Side-chain swaps in a minibinder against a clostridial Fe-S oxidoreductase

The target was an Fe-S oxidoreductase from Clostridium.

Target sequence: MKDILNFNDLIDALSECCLGEDVCKCCKNEKCLVGYCRKNLVTALKKDITIIDGAMKKIPLFDAKLFDEKSVIDAIGLTLCQCRNCSEYHNEDCIVNIFRSACEVILLGNPHEYEGSVLMYIKSIRKINDEIGCKIYDSYLKHKNSSDN

Starting binder: QRPYSLIRAQILADIVIKKPEEAPKDGTVVFEPRKPLTSKNRPRYKSKIEDGKVILTDPDTGNVYIVEHIDHNKLIVTVNGVKYLVEVVEPN

A model of the two together, with the target as the first chain:
């Protein structure tokens, strides 16, 4: 069962991460962390799928472009809110895992595995970077409260 | 709007700033990201955008650095008026 995924909300969240064309120059989807996520979200929406085979391995780990940190944190918080229990879809190529992993590359330098619950995820991120983990949790709570109303 | 905090640019600028002996004489810095970035390795520069450039400020010293995107794997980092081309390459 798909947890309540709103692809348009995810795409909008990614749009906030960009610093603008005059800063970033040009965005090639396969070489931009945000552009890659956007391309995969559009594909998933058009094909009505949640898994894109091989997509995790193609995350552009060496993208040097800058992104807005607050917006990237909010994007992770949104993914955690929209898919609170990923245990039903433990495929690494799940669009949620690809999205979150790309954001983790921006914030932490590498993808981070998600196992268990949101709280376990936050605890694991806090062990790496306490400030980022706390900010992600705050964003998750903000999105959760908004969607529950 | 809050000032931006740009982790990857901060890390690349920090490499140029803190390892001047590794800065090449022709002003080109090649970066091969090989290790995870932890809270201990992550610089804490303040950031803002002016005229399409990212301005980084070291909160401890007040020093200012300028980062400009050239391409997805290339930045120009200005340190004390000296421009460095930073190129991020994939490991072999």
């Amino acid at each position: 069962m798909k947890d309540i995924l709103n692809f348009n909300d995810l795409i909008d969240a990614l749009s906030e991460c960009c610093l603008g064309e005059d800063v970033c120059k040009c965005c090639k989807n396969e070489k931009c962390l945000v552009g890659y996520c956007r391309k995969n979200l559009v594909t998933a929406l058009k094909k009505d799928i949640t898994i894109i085979d091989g997509a995790m391995k193609k995350i552009p780990l060496f993208d040097a472009k800058l992104f807005d940190e607050k917006s990237v944190i909010d994007a992770i918080g949104l993914t955690l809110c929209q898919c609170r229990n990923c245990s039903e879809y433990h495929n690494e190529d799940c669009i949620v895992n690809i999205f979150r992993s790309a954001c983790e590359v921006i914030l932490l330098g590498n993808p981070h595995e998600y196992e268990g619950s949101v709280l376990m995820y936050i605890k694991s991120i806090r062990k790496i970077n306490d400030e980022i983990g706390c900010k992600i949790y705050d964003s998750y709570l903000k999105h959760k409260n908004s969607s529950d109303n | 709007q809050r000032p931006y905090s740009l982790i990857r640019a901060q890390i690349l600028a920090d490499i140029v700033i803190k390892k001047p002996e590794e800065a090449p004489k022709d002003g080109t810095v090649v970066f091969e990201p090989r290790k995870p970035l932890t809270s201990k390795n992550r610089p804490r520069y303040k950031s803002k955008i002016e005229d399409g450039k990212v301005i980084l400020t070291d909160p401890d010293t007040g020093n200012v650095y300028i980062v400009e995107h050239i391409d997805h794997n290339k930045l120009i980092v200005t340190v004390n008026g000296v421009k460095y081309l930073v190129e991020v390459v994939e490991p072999n």

All structures and binding outcomes described here were computed, and none was measured.

Predicted affinity after His69→Tyr and Glu90→Tyr was about the same as for the parent sequence, the best binder so far. In strand 4, Tyr69 kept the histidine's packing on target Leu66, lost Val23, Cys24 and Lys65, and moved its hydrogen bond from the backbone of Leu66 to that of Ala64. Loop residue Tyr90 retained target Phe62, added Asp63 and Ala64, and hydrogen-bonded to Lys28. The pose shifted, and gains apparently offset losses. Neither swap was kept.

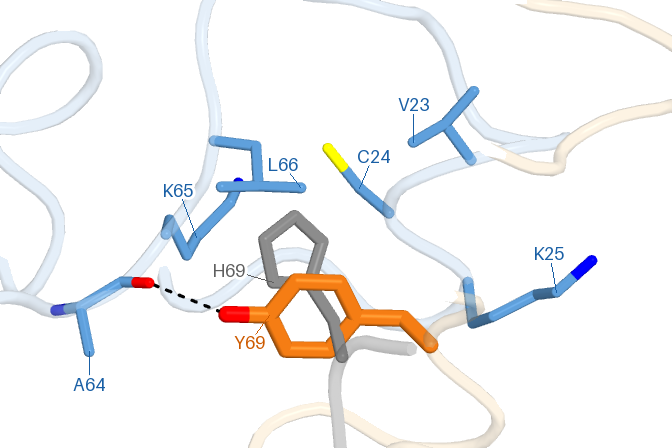
His69→Tyr beside target Val23, Ala64, Lys65 and Leu66, with the old side chain gray, the new one orange and target residues blue. Dashes in these pictures mark polar contacts in a single prediction; a bond that most other predictions lack is treated as absent in the text.

The next design combined Pro33→Tyr with Ile49→Thr and was predicted to bind about as tightly as the parent sequence, which stayed in place. Loop position 33 made no steady contact with either side chain. In strand 2, the smaller, polar threonine gave up the isoleucine's packing on target Leu19 and Val23, suggesting that this contact was dispensable here.

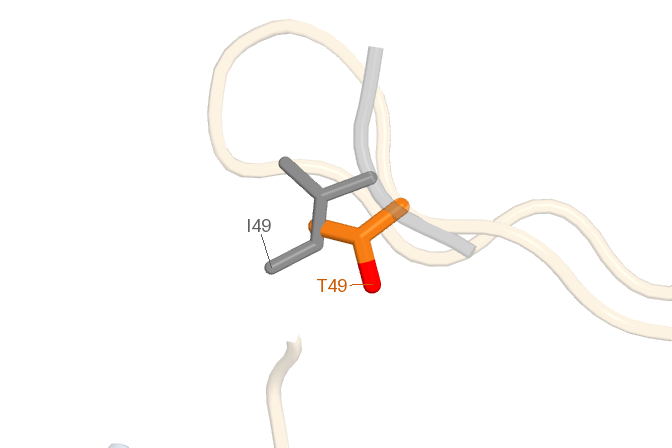
Ile49→Thr, with the old binder laid onto the new pose and no target residue near enough to draw.

Carrying Arg44→Met and Ile49→Pro, the binder was impaired in predicted binding, and both swaps were dropped. No reliable complex emerged. Methionine could not replace the salt bridge from loop residue Arg44 to target Glu131. Since threonine had been tolerated at position 49, any harm from proline probably came from distorting the strand rather than from lost packing.

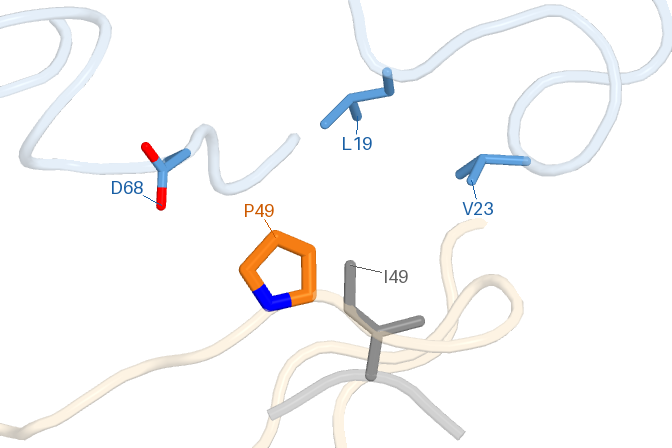
Ile49→Pro near target Leu19, Val23 and Asp68.

Taking on Ile7→Met and Leu37→Met brought no clear change in modelled binding, and neither was retained. In helix 1, Met7 lay against target Leu107 as isoleucine had. Loop residue Leu37 had packed on target Leu108 and shared a backbone hydrogen bond with it, whereas Met37 only grazed that area, at little apparent cost.

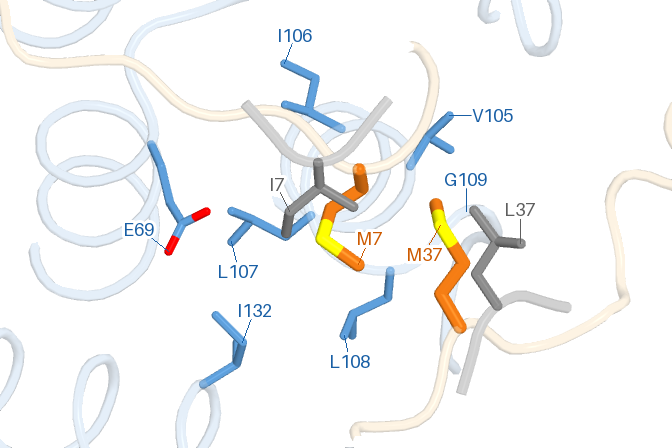
Ile7→Met and Leu37→Met near target Ile106, Leu107 and Leu108.

The complex bearing Tyr4→Phe and Ile7→Val was predicted to be about as tight as that of the parent sequence, which again stood. In the N-terminal loop, Phe4 kept target Leu19 and traded Asp68 for Leu66, while the shorter Val7 scarcely reached Leu107. The salt bridge from binder Arg44 to target Glu131 also disappeared, so it seemed inessential.

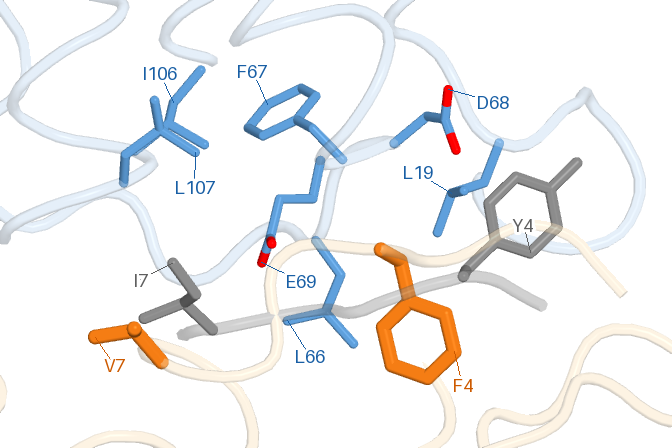
Tyr4→Phe and Ile7→Val near target Leu19, Leu66, Asp68 and Leu107.

Predicted affinity after Leu6→Phe, Arg8→Leu and Ser39→Asp was greatly improved, and this design became the parent sequence. The pose shifted. In helix 1, Leu6 had rested on target Leu19 and Leu66, but Phe6 lay against Leu107, Leu108 and Gly109 and formed a backbone hydrogen bond with Ile106. Arg8 had hydrogen-bonded to the backbone of target Leu61, Asp63 and Val105, whereas Leu8 packed on Leu66. Loop residue Asp39 only brushed target Asn129, which serine had packed against.

The binder's N-terminus also engaged, with Arg2 hydrogen-bonding to target Asp68 and Glu69. Seating nonpolar side chains on two leucine-bearing patches plausibly favored the new arrangement, although no swap could be credited alone.

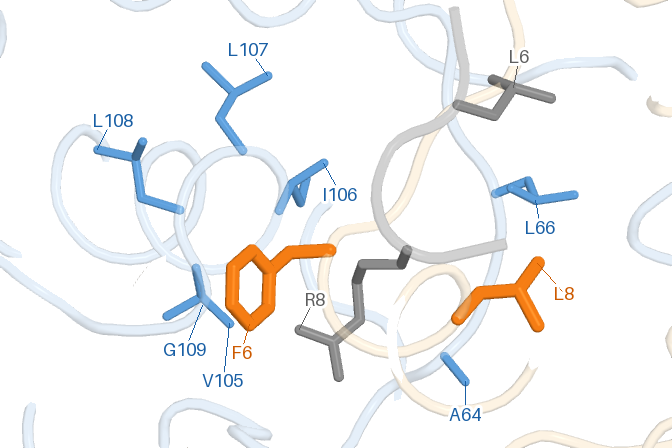
Leu6→Phe and Arg8→Leu near target Leu66, Ile106, Leu107 and Leu108.

The design with Arg34→Asn and Glu68→Gln was expected to bind about as tightly as the parent sequence and was not adopted. Neither binder position, one in a loop and one in strand 4, touched the target steadily before or after, which probably explained why removing their charges mattered little.

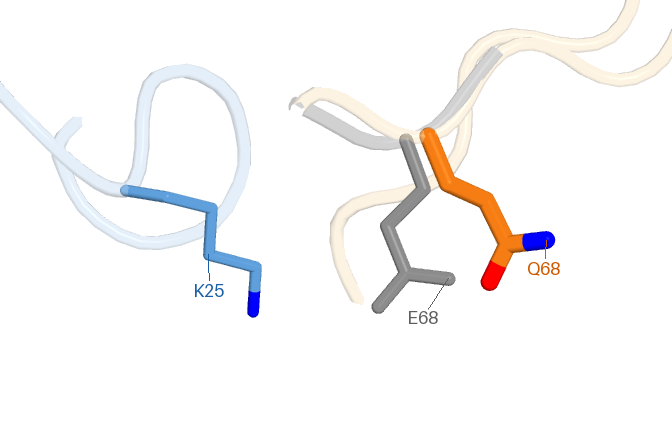
Glu68→Gln near target Lys25.

Carrying Ser5→Asn and Leu37→Glu, the binder improved in predicted binding and became the parent sequence. Just before helix 1, Ser5 had simply packed on target Leu66. Asn5 hydrogen-bonded to the backbone of Asp63 and Lys65 and packed along Ala64 to Leu66. An amide can both donate and accept hydrogen bonds, which suits the exposed backbone of a loop. Position 37 went from a glancing contact with target Ile128 to none, while binder Asp39 gained hydrogen bonds to Ile128 and Asn129. Asn5 was the likelier contributor, but was not tested alone.

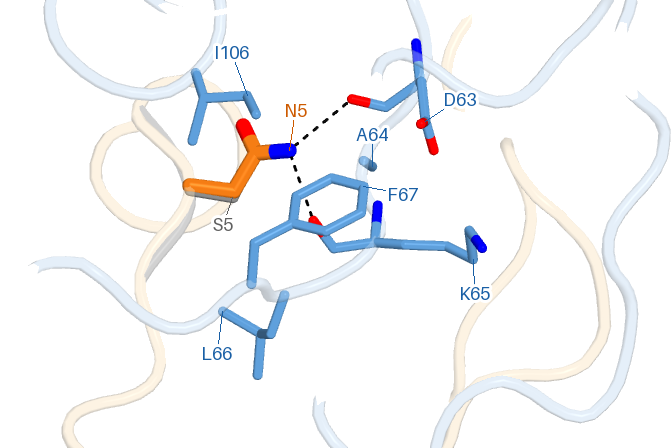
Ser5→Asn beside target Asp63, Ala64, Lys65 and Leu66.

Taking on Pro33→Lys and Ile49→Ser led to a loss of predicted binding, and both were discarded. Lys33 kept the contact that proline now made with target Phe62 and added hydrogen bonds to the backbone of Leu61 and Gly109. Ser49 lost target Leu19 and hardly reached Val23. Elsewhere, binder Phe6 left target Leu107, and binder Asp39 lost hydrogen bonds. Given the earlier tolerance of Thr49, these wider disturbances may have mattered more than the smaller side chain.

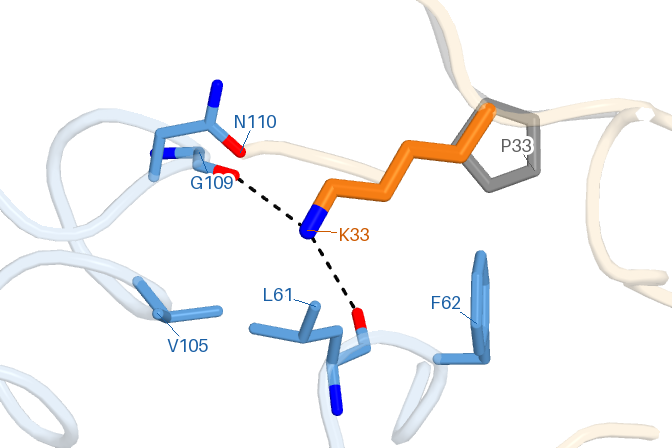
Pro33→Lys near target Leu61, Phe62 and Gly109.

The complex bearing Asn5→Leu and Glu68→Lys was predicted to be far looser than that of the parent sequence, and the pair was rejected. No dependable pose was found. Leucine resembles asparagine in size but cannot make its side-chain hydrogen bonds to target Asp63 and Lys65. Binder Glu68 had made no steady contact, so position 5 was the stronger suspect, though the charge reversal could have contributed.

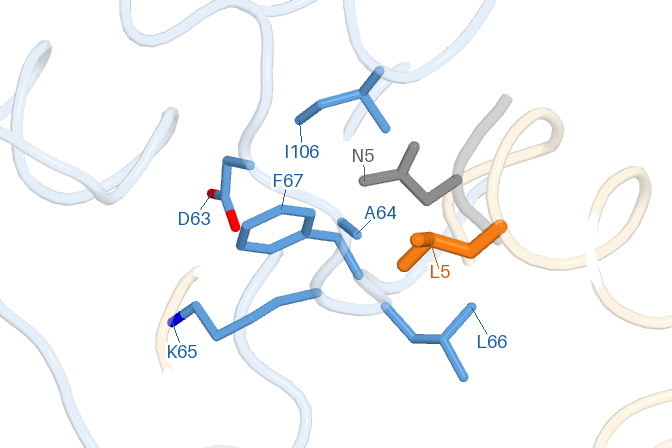
Asn5→Leu laid onto the earlier pose, beside target Asp63, Lys65 and Leu66.

Modelled affinity after Lys40→Val, Val54→Leu and Glu90→Asn was sharply reduced, and none was kept. Loop position 40 still only skimmed target Ile128, position 54 in strand 3 still packed on Leu66, and position 90 still met Phe62. Binder Asp39 and Arg42 each lost a hydrogen bond, and binder Ile49 left target Leu19, but the contacts did not readily explain so large a fall.

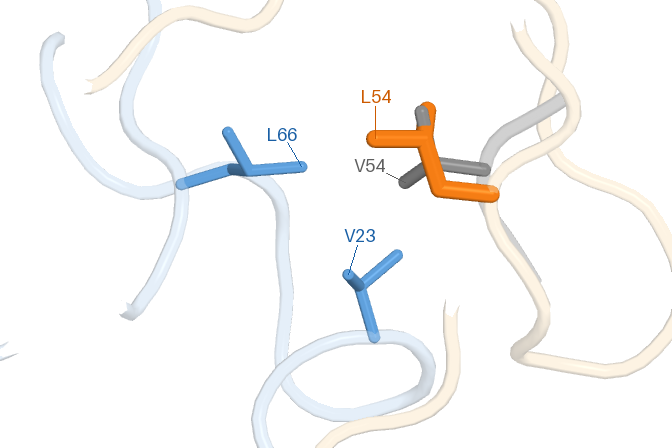
Val54→Leu near target Val23 and Leu66.

The design with Phe6→Met and Val88→Phe was predicted to bind far more loosely than the parent sequence and was set aside. Met6 touched only target Gly109, losing Leu107, Leu108 and the backbone hydrogen bond with Ile106. In strand 6, Phe88 met target Ala64 where valine had met Phe62. A broad, rigid ring may have seated helix 1 better than flexible methionine, though the bulk at position 88 could also have hurt.

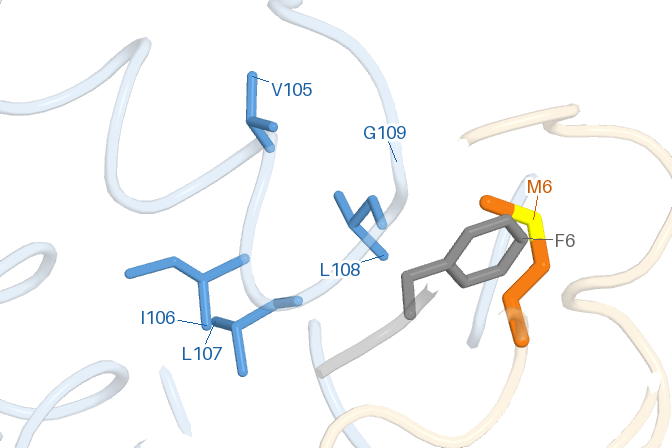
Phe6→Met near target Ile106, Leu107, Leu108 and Gly109.

Carrying Asn5→Tyr, Asn73→Met and Val88→Leu, the binder was severely impaired in predicted binding, so the parent sequence remained. The complex could not be modelled with confidence. Loop residue Asn73 had only grazed target Phe62, and Val88 had packed against it. Tyrosine was probably too large to reproduce the close fit of Asn5 to the target backbone, but the three effects could not be separated.

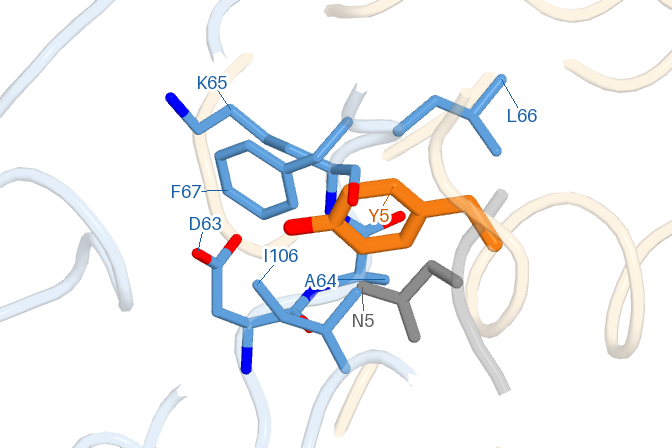
Asn5→Tyr laid onto the earlier pose, beside target Asp63, Lys65 and Leu66.

Taking on Gly52→Val and Val89→Ala caused a large loss of computed binding, and neither went forward. There was no trustworthy pose, and the old contacts explained little: loop residue Gly52 had lightly touched target Asp22, Val23 and Lys25, and Val89 in strand 6 had brushed Phe62. Glycine permits turns that valine resists, so the binder's own shape may have suffered.

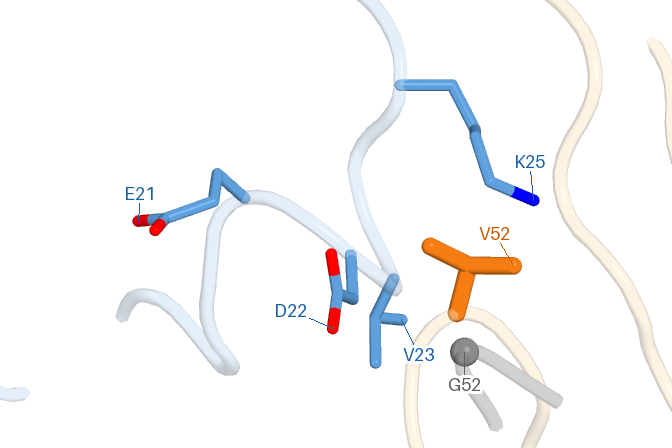
Gly52→Val laid onto the earlier pose, near target Asp22, Val23 and Lys25.

The complex bearing Asn5→Asp and Ile7→Tyr was predicted to be much looser than that of the parent sequence, and both swaps were abandoned. Its pose was uncertain. Aspartate has asparagine's shape but cannot donate hydrogen bonds to backbone carbonyls, and it would bring a negative charge near target Asp63. Tyrosine may also have crowded target Phe62, where Ile7 had packed.

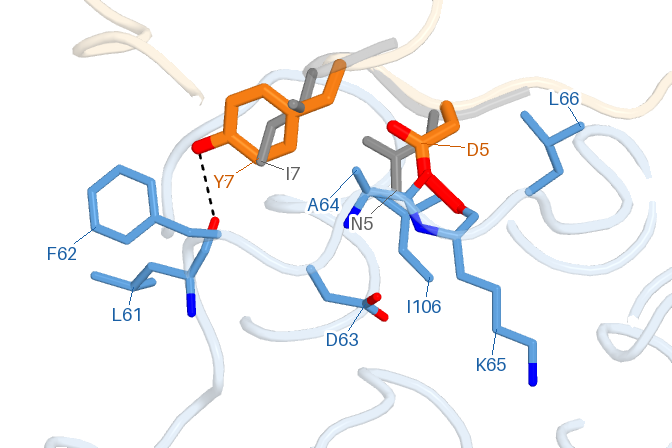
Asn5→Asp and Ile7→Tyr near target Phe62, Asp63 and Lys65.

Predicted affinity after Leu8→Ile and Asp39→Ser was improved, and this design became the parent sequence. Ile8 kept target Leu66 and added Ala64, against which binder Ile7 and Val88 now also packed, the latter leaving Phe62. The restored Ser39 made no steady contact, giving up the aspartate's hydrogen bonds to target Ile128 and Asn129. Closer nonpolar packing around Ala64 may have outweighed those bonds, although neither swap was isolated.

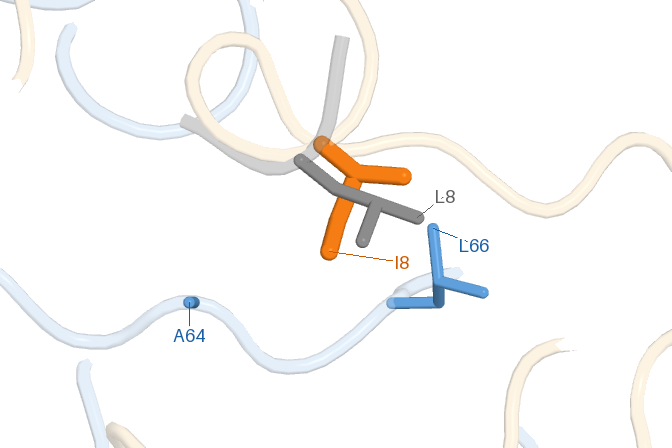
Leu8→Ile beside target Ala64 and Leu66.

The design with Pro3→Glu and Tyr4→Leu was predicted to bind far more loosely than the parent sequence and was not kept. Pro3 had packed on target Leu19 and Leu66, while Tyr4 had lain against Glu69 and Leu107 and shared a backbone hydrogen bond with Phe67. Glu3 instead barely reached target Leu108 and Gly109, and Leu4 moved to Phe62 and Ala64. The N-terminal loop had apparently lost its seat, perhaps because a flexible, charged residue replaced a rigid, nonpolar one.

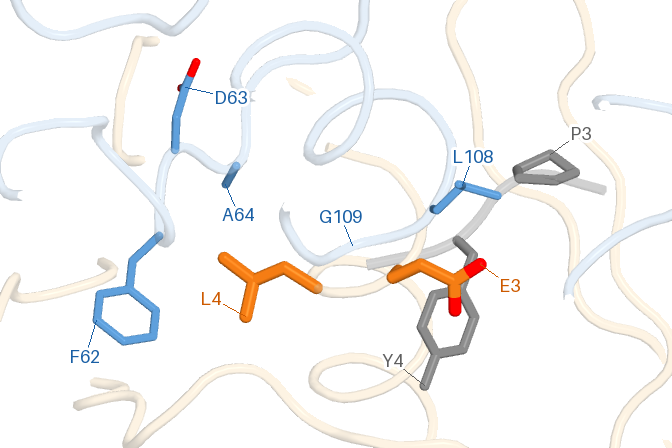
Pro3→Glu and Tyr4→Leu, with the old binder laid onto the new pose, near target Phe62, Ala64, Leu108 and Gly109.

The best design overall carried Ser5→Asn, Leu6→Phe, Arg8→Ile and Leu37→Glu relative to the start. It was predicted to bind far better than the starting binder, with a confidently modelled interface.

Final binder: QRPYNFIIAQILADIVIKKPEEAPKDGTVVFEPRKPETSKNRPRYKSKIEDGKVILTDPDTGNVYIVEHIDHNKLIVTVNGVKYLVEVVEPN

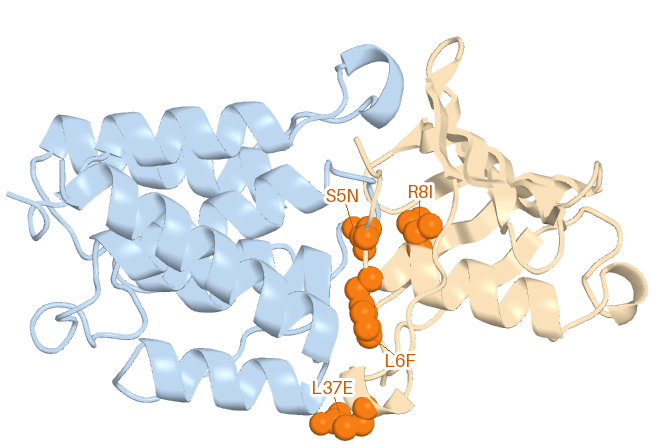
The whole final complex, with the target pale blue, the binder pale orange and side chains that differ from the start shown as orange spheres.

Taken together, the predictions favored a binder whose N-terminal loop and first helix gripped two parts of the target, the loop from Phe62 to Glu69 and the stretch from Ile106 to Gly109. The preferred side chains were proline at position 3 against target Leu19 and Leu66, tyrosine at 4 against Glu69 and Leu107, a neutral amide at 5 for the backbone of Asp63 and Lys65, and an aromatic ring at 6 against Leu107 and Leu108. Branched nonpolar residues at 7 and 8 covered target Phe62, Ala64 and Leu66. Around this core, binder Arg2 and Arg42 formed salt bridges with target Glu69, His69 and His72 hydrogen-bonded to the target loop's backbone, and Val54 and Val88 added compact packing.

The predictions disfavored designs that put leucine, tyrosine or aspartate at position 5, methionine at 6, or glutamate and leucine at 3 and 4. They also disfavored those with proline at 49, valine in place of Gly52, or larger residues at 54 or 88. Each of these swaps came with others, so the individual cautions remained inferences. Extra hydrogen bonds at the rim, as from positions 33 and 39, did not reliably accompany better predicted binding, and the models favored preserving the close fit of binder residues 3 to 8.